Q: What surface of the target does the binder cover?

A: The target is the proteasome lid subunit RPN8/RPN11 from Bacillaceae. A 63-residue minibinder covers a group of its loops, where nonpolar side chains lie beside positively charged ones. Structures and binding changes alike are computed predictions, not measurements.

Q: The target sequence is: MGLEKNKKRKWKRNEQSSNIRDAGVTHKDKVYISKKLNQLLIAECKKELPNEACGFISGHTKVCKNVWPTKNTNPSPYTFAIDIGDQDRILSELKKNNEELVGVYHSHPFGKAVPSNDDIKYAPSQHIYYFIIALGRGEADIRCYKIFNGNVREFDIEIIG

The starting binder is: MPRIVRYRGKTVVILPLEPGLELEDFNVPDYRPYLQVDENGRPYVVVFPKELPPEEPEEFLRQ

Structure prediction before any mutation:
């Protein structure tokens, strides 16, 4: 346990999320997304270039079933905002479909699929996943996180189907 | 400091080249990144839409 340097980590400078490990307990949480839904998510993010795309992902627990793109009400290549009315409407639709909110997503048109300091600072909930889609380098890079009290934990995405 | 510039009806994005990033990290569909250096010798990137003719980035950058 002698590796704790700073409980609050800047994502860019501390590069690696630590998995919590102890004898007999391993964090092997994965999030599951179909190949088709993964491709749809990427396509929706590309439509918004050069601006950040944003929206919601629904399903059950750790299984992604649907993508819900939302309008970026502060359109820019480096920020996003989601209207609360749009959020409320989507959450109501999830209840009608017997689905849960799995996570929120936004794209990083320029840069890496890593939470920014602002992403970490303004993360709204410890109970949902944050998906970040980087669009540079000729191939989309999709990463999944949970963010709580300035701490970032990365989760593996398993593409199914 | 990130900036958005409207140029001939299209969006041009100007971004610092933060430590740890490479020009390729700005290479997204339908846009072309250009490495520039400001008056203080600091690198930055101008992301220019491919929709514009190739000579237009040169005209824009001369400003």
């Amino acid at each position: 346990m002698g590796l704790e340097k700073n409980k609050k980590r800047k994502w860019k400078r501390n590069e690696q999320s630590s998995n919590i490990r102890d004898a007999g307990v391993t964090h092997k949480d994965k999030v599951y997304i179909s190949k088709k839904l993964n491709q749809l998510l990427i396509a929706e993010c590309k439509k918004e270039l050069p601006n950040e795309a944003c929206g919601f992902i629904s399903g059950h627990t750790k299984v992604c079933k649907n993508v819900w793109p939302t309008k970026n009400t502060n359109p820019s290549p480096y920020t996003f905002a989601i209207d609360i009315g749009d959020q409320d409407r989507i959450l109501s639709e999830l209840k009608k479909n017997n689905e849960e909110l799995v996570g929120v997503y936004h794209s990083h048109p320029f840069g890496k699929a890593v939470p920014s300091n602002d992403d970490i600072k303004y993360a709204p909930s410890q109970h949902i996943y944050y998906f970040i889609i980087a669009l540079g380098r000729g191939e989309a890079d999709i990463r999944c996180y949970k963010i709580f009290n300035g701490n970032v934990r990365e989760f593996d995405i398993e593409i199914i189907g | 400091m990130p900036r958005i510039v409207r140029y001939r009806g299209k969006t041009v994005v100007i971004l610092p080249l933060e430590p740890g990033l490479e020009l390729e990290d700005f290479n997204v569909p339908d846009y072309r990144p250009y490495l520039q250096v400001d008056e203080n010798g600091r690198p930055y990137v101008v992301v220019f839409p491919k929709e514009l003719p190739p000579e237009e980035p040169e005209e824009f950058l001369r400003q």

What do the binder replacements I4V and L21Y do?

A: Computed binding goes down. Ile4 originally touches target Ser76 and Pro77, and Leu21 meets target Lys112. The variant cannot be placed reliably, so its contacts are unknown.

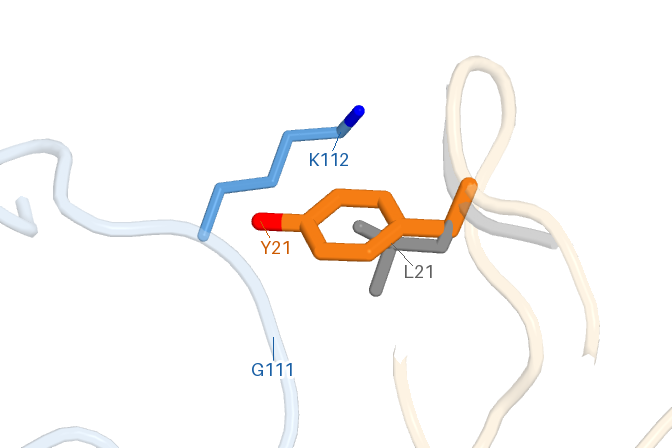
L21Y near target Gly111 and Lys112, with the old side chain gray, the new one orange and target residues blue. In every panel, a dashed line is a polar contact in that particular model; the text follows the consensus of the predictions, so the two can differ.

Q: Returning to the start, what about P2F, D25F and V28I?

A: They are expected to hurt badly. Pro2 and Val28 normally pack against target Tyr78 and Phe110, respectively. Phenylalanine cannot make Asp25's salt bridges to target Lys112 and Arg137, which may contribute.

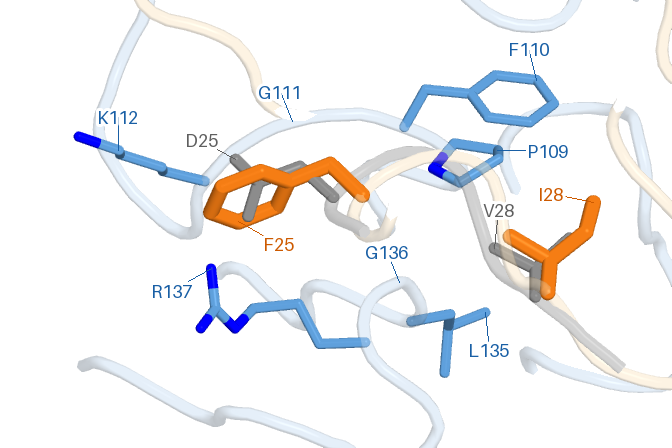
D25F and V28I with target Phe110, Lys112 and Arg137.

Q: And D25Y with Y31I?

A: Computed binding drops steeply. Asp25 again loses its charge, and the Tyr31 ring that rests on target Leu49 and Pro50 disappears. Either loss could be responsible.

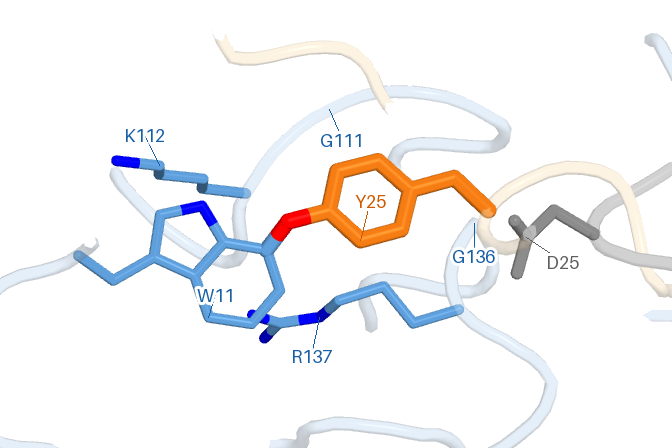
D25Y beside target Gly111, Lys112 and Arg137.

Q: How do F26L and V47F fare?

A: They are predicted to be strongly deleterious. Both original residues press against target Phe110. Shrinking one and enlarging the other may spoil that fit, though the new arrangement is uncertain.

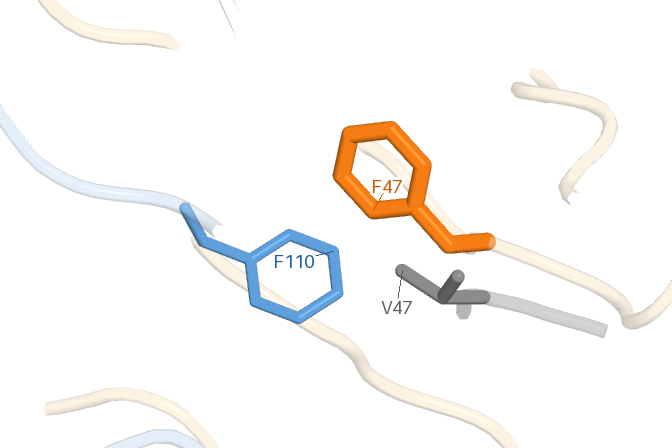
V47F beside target Phe110.

Q: What about R3V, L21V and E24D?

A: These are predicted to diminish binding. Arg3 only grazes target Tyr78, while Leu21 and Glu24 lean on target Lys112 and Arg137. Shorter side chains might reach less well.

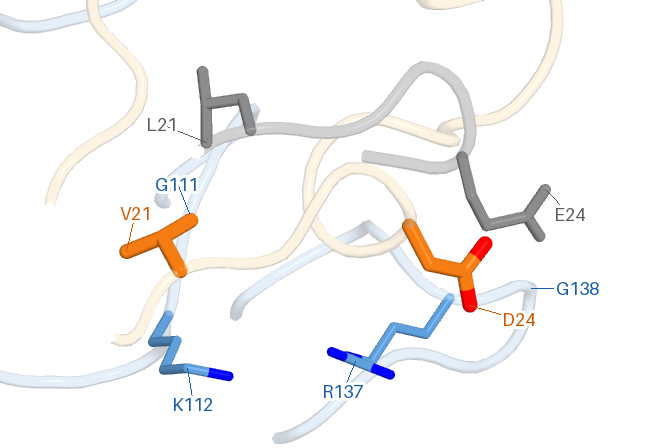
E24D and L21V near target Lys112 and Arg137.

Q: Suppose R3V comes with I4V and N27S?

A: That is expected to hurt. Asn27 bonds to target Arg137 through its backbone, which serine could also do. Trimming Ile4 beside target Pro77 might matter, but no dependable structure settles it.

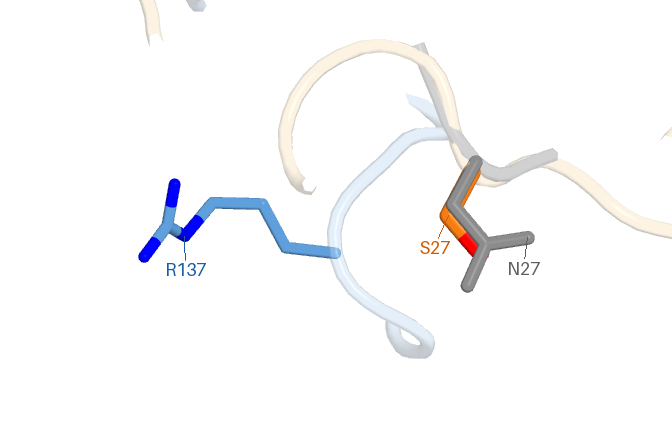
N27S beside target Arg137.

Q: What happens with G20P, E22A and F26L?

A: Computed binding falls sharply. Proline constrains the loop where Gly20 skims target Lys112, alanine cannot keep Glu22's salt bridge to target Arg137, and leucine removes the ring facing target Phe110. Any of these could contribute.

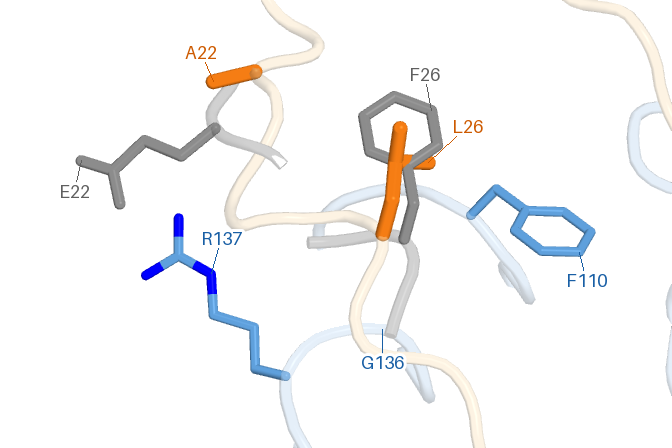
F26L and E22A with target Phe110 and Arg137.

Q: And V28I with Y31F?

A: The pair is predicted to be deleterious. Val28 nestles among target Leu49, Phe110 and Leu135, and Tyr31 also touches Leu49. This patch may tolerate an added methyl or a missing hydroxyl poorly.

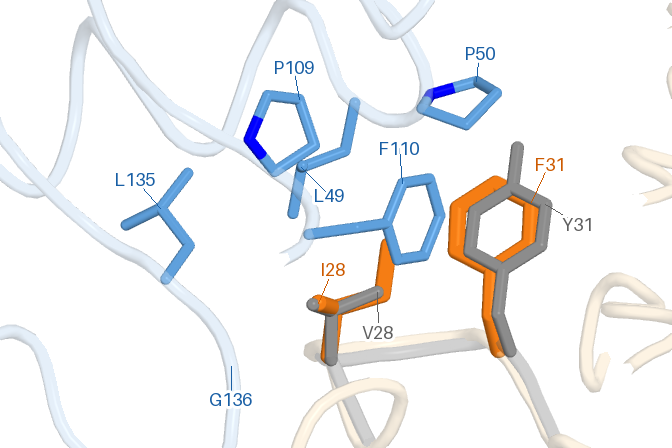
V28I and Y31F with target Leu49, Pro50, Phe110 and Leu135.

Q: What do T11A, P29E and V47L do?

A: They are predicted to diminish binding greatly, so the start remains the working design. Thr11 contacts target Pro50, Pro29 target Lys46 and Leu49, and Val47 target Phe110. With all three altered, the cause is unclear.

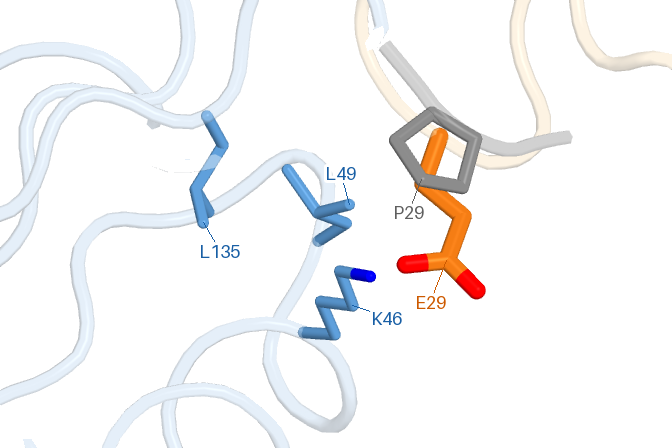
P29E, overlaid on the earlier pose, near target Lys46, Leu49 and Leu135.

Q: How about I4T, L21W and N27A?

A: Computed binding goes up, and this becomes the working design. Trp21 covers target Gly111 as well as Lys112, and binder Asp25 gains packing against Gly111. Thr4 keeps target Pro77 but loses Ser76, while Ala27 retains the backbone bond to target Arg137. Binder Val13 and Pro29 lose target Pro50 and Leu49, respectively. Tryptophan's broad ring may outweigh those losses, but its effect is not isolated.

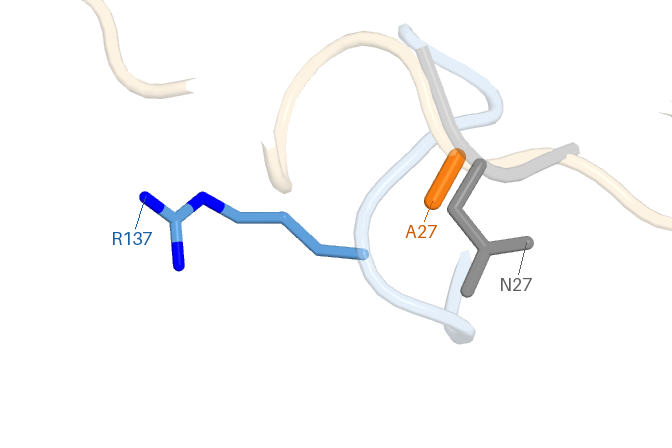
N27A beside target Arg137.

Q: From there, what about T11E, F26Y and D30G?

A: They are expected to hurt considerably. Thr11 and Asp30 have no persistent target contacts in the working design, while Phe26 meets target Phe110. The variant's placement is too uncertain to explain the drop.

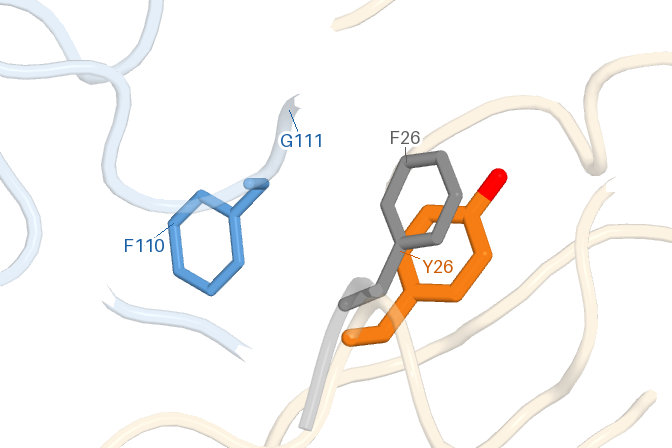
F26Y near target Phe110 and Gly111.

Q: And P2F, V13I and F26Y?

A: Computed binding goes far down. Pro2 sits against target Tyr78, Val13 against target Pro77 and Phe110, and Phe26 against that same phenylalanine. Every replacement adds bulk, so crowding somewhere is possible.

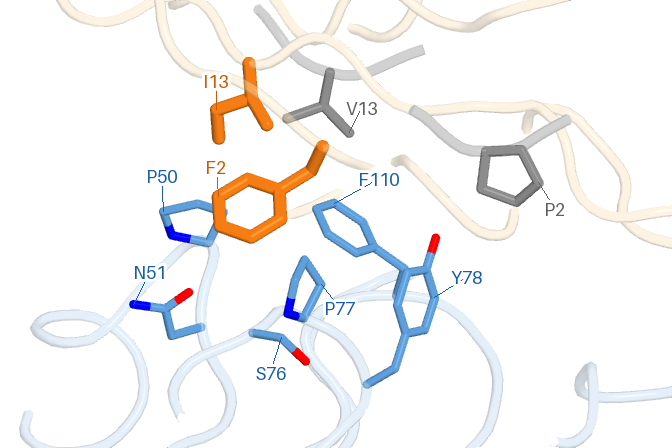
V13I and P2F with target Pro77, Tyr78 and Phe110.

Q: What about E18P, F26Y and D30G?

A: These are predicted to boost binding greatly, and all three carry forward. Tyr26 keeps target Phe110 and adds Gly111, although binder Val13 loses target Phe110 and binder Val28 loses target Leu135. Positions 18 and 30 make no lasting contact before or after.

The earlier design with F26Y and D30G differs only in having T11E and lacking E18P. Perhaps Pro18 usefully stiffens its loop, Glu11 is harmful, or both.

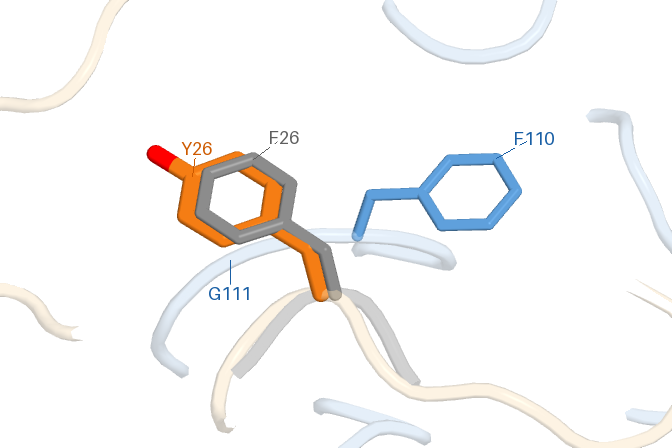
F26Y with target Phe110 and Gly111.

Q: How does that design respond to E24L, Y26K and V47R?

A: The combination is predicted to be highly deleterious. Tyr26 and Val47 both contact target Phe110, whose nonpolar surroundings may suit charged replacements poorly. Leucine also removes Glu24's negative charge beside target Arg137.

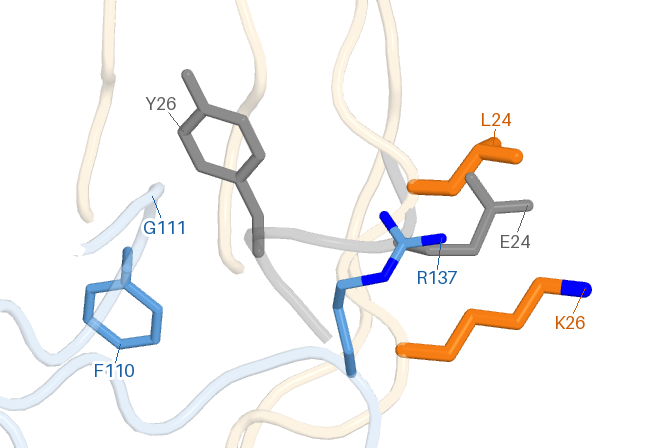
E24L and Y26K, overlaid on the earlier pose, with target Phe110, Gly111 and Arg137.

Q: What do P2W, T4Y and E24Q do?

A: Computed binding plunges. In the working design, Pro2 and Thr4 both touch target Tyr78, and Thr4 forms a backbone hydrogen bond with it. Large rings may not fit there, and glutamine drops the charge next to target Arg137.

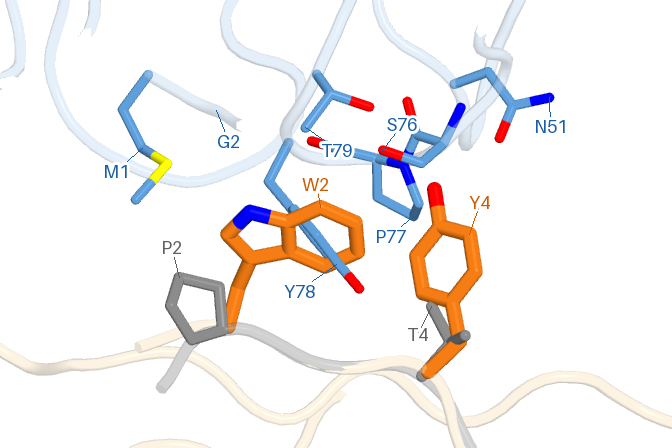
P2W and T4Y, overlaid on the earlier pose, near target Pro77 and Tyr78.

Q: And W21L, E22R and V28N?

A: They are expected to hurt severely. Leucine offers less surface to target Gly111 and Lys112, arginine could repel Glu22's partner, target Arg137, and asparagine brings polarity to target Leu49 and Phe110. These are inferences from the old contacts alone.

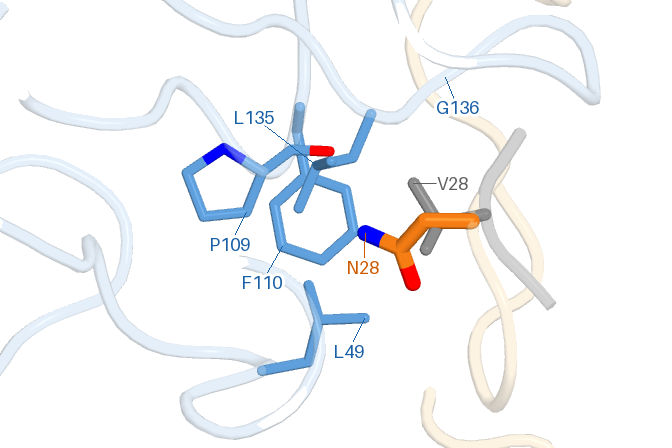
V28N, overlaid on the earlier pose, with target Leu49, Phe110 and Leu135.

Q: What about P54E and P57A?

A: They are predicted to be beneficial and join the working design. Both lie in the binder's helix, without stable target contact before or after, so their contacts do not explain the gain.

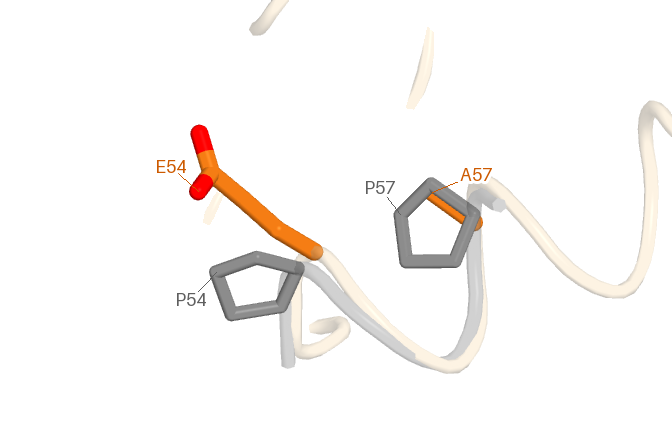
P54E and P57A, with the old binder overlaid on the new pose and no target residue close enough to draw.

Q: Which design comes out best overall?

A: This one, with predicted binding far above the start. It carries I4T, E18P, L21W, F26Y, N27A, D30G, P54E and P57A.

Its sequence is: MPRTVRYRGKTVVILPLPPGWELEDYAVPGYRPYLQVDENGRPYVVVFPKELPEEEAEEFLRQ

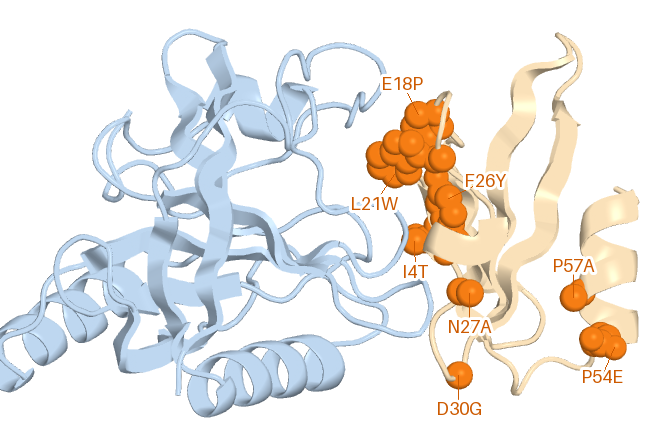
The final complex, with the target pale blue, the binder pale orange and side chains that differ from the start as orange spheres.

Q: So what does this target want from a binder?

A: The predictions favor an acidic loop against target Lys112 and Arg137. Binder Glu22 and Asp25 supply salt bridges, while the backbone at positions 24, 25 and 27 hydrogen-bonds to target Gly111 or Arg137. Alanine suffices for that bond at 27.

They also favor close packing around target Phe110, with aliphatic Leu15, Val28 and Val47 and aromatic Tyr26 and Tyr31 from the binder. The broad ring of binder Trp21 spans target Gly111, Lys112 and Val114, and compact binder residues Pro2, Thr4 and Val13 cover target Pro77 and Tyr78.

The predictions disfavor designs that remove the contacting acids, put large rings at binder positions 2 or 4, or bring charged or strongly polar side chains against target Phe110. Because the replacements come in groups, each preference is tentative, and as F26Y shows, one replacement can appear in designs with opposite outcomes.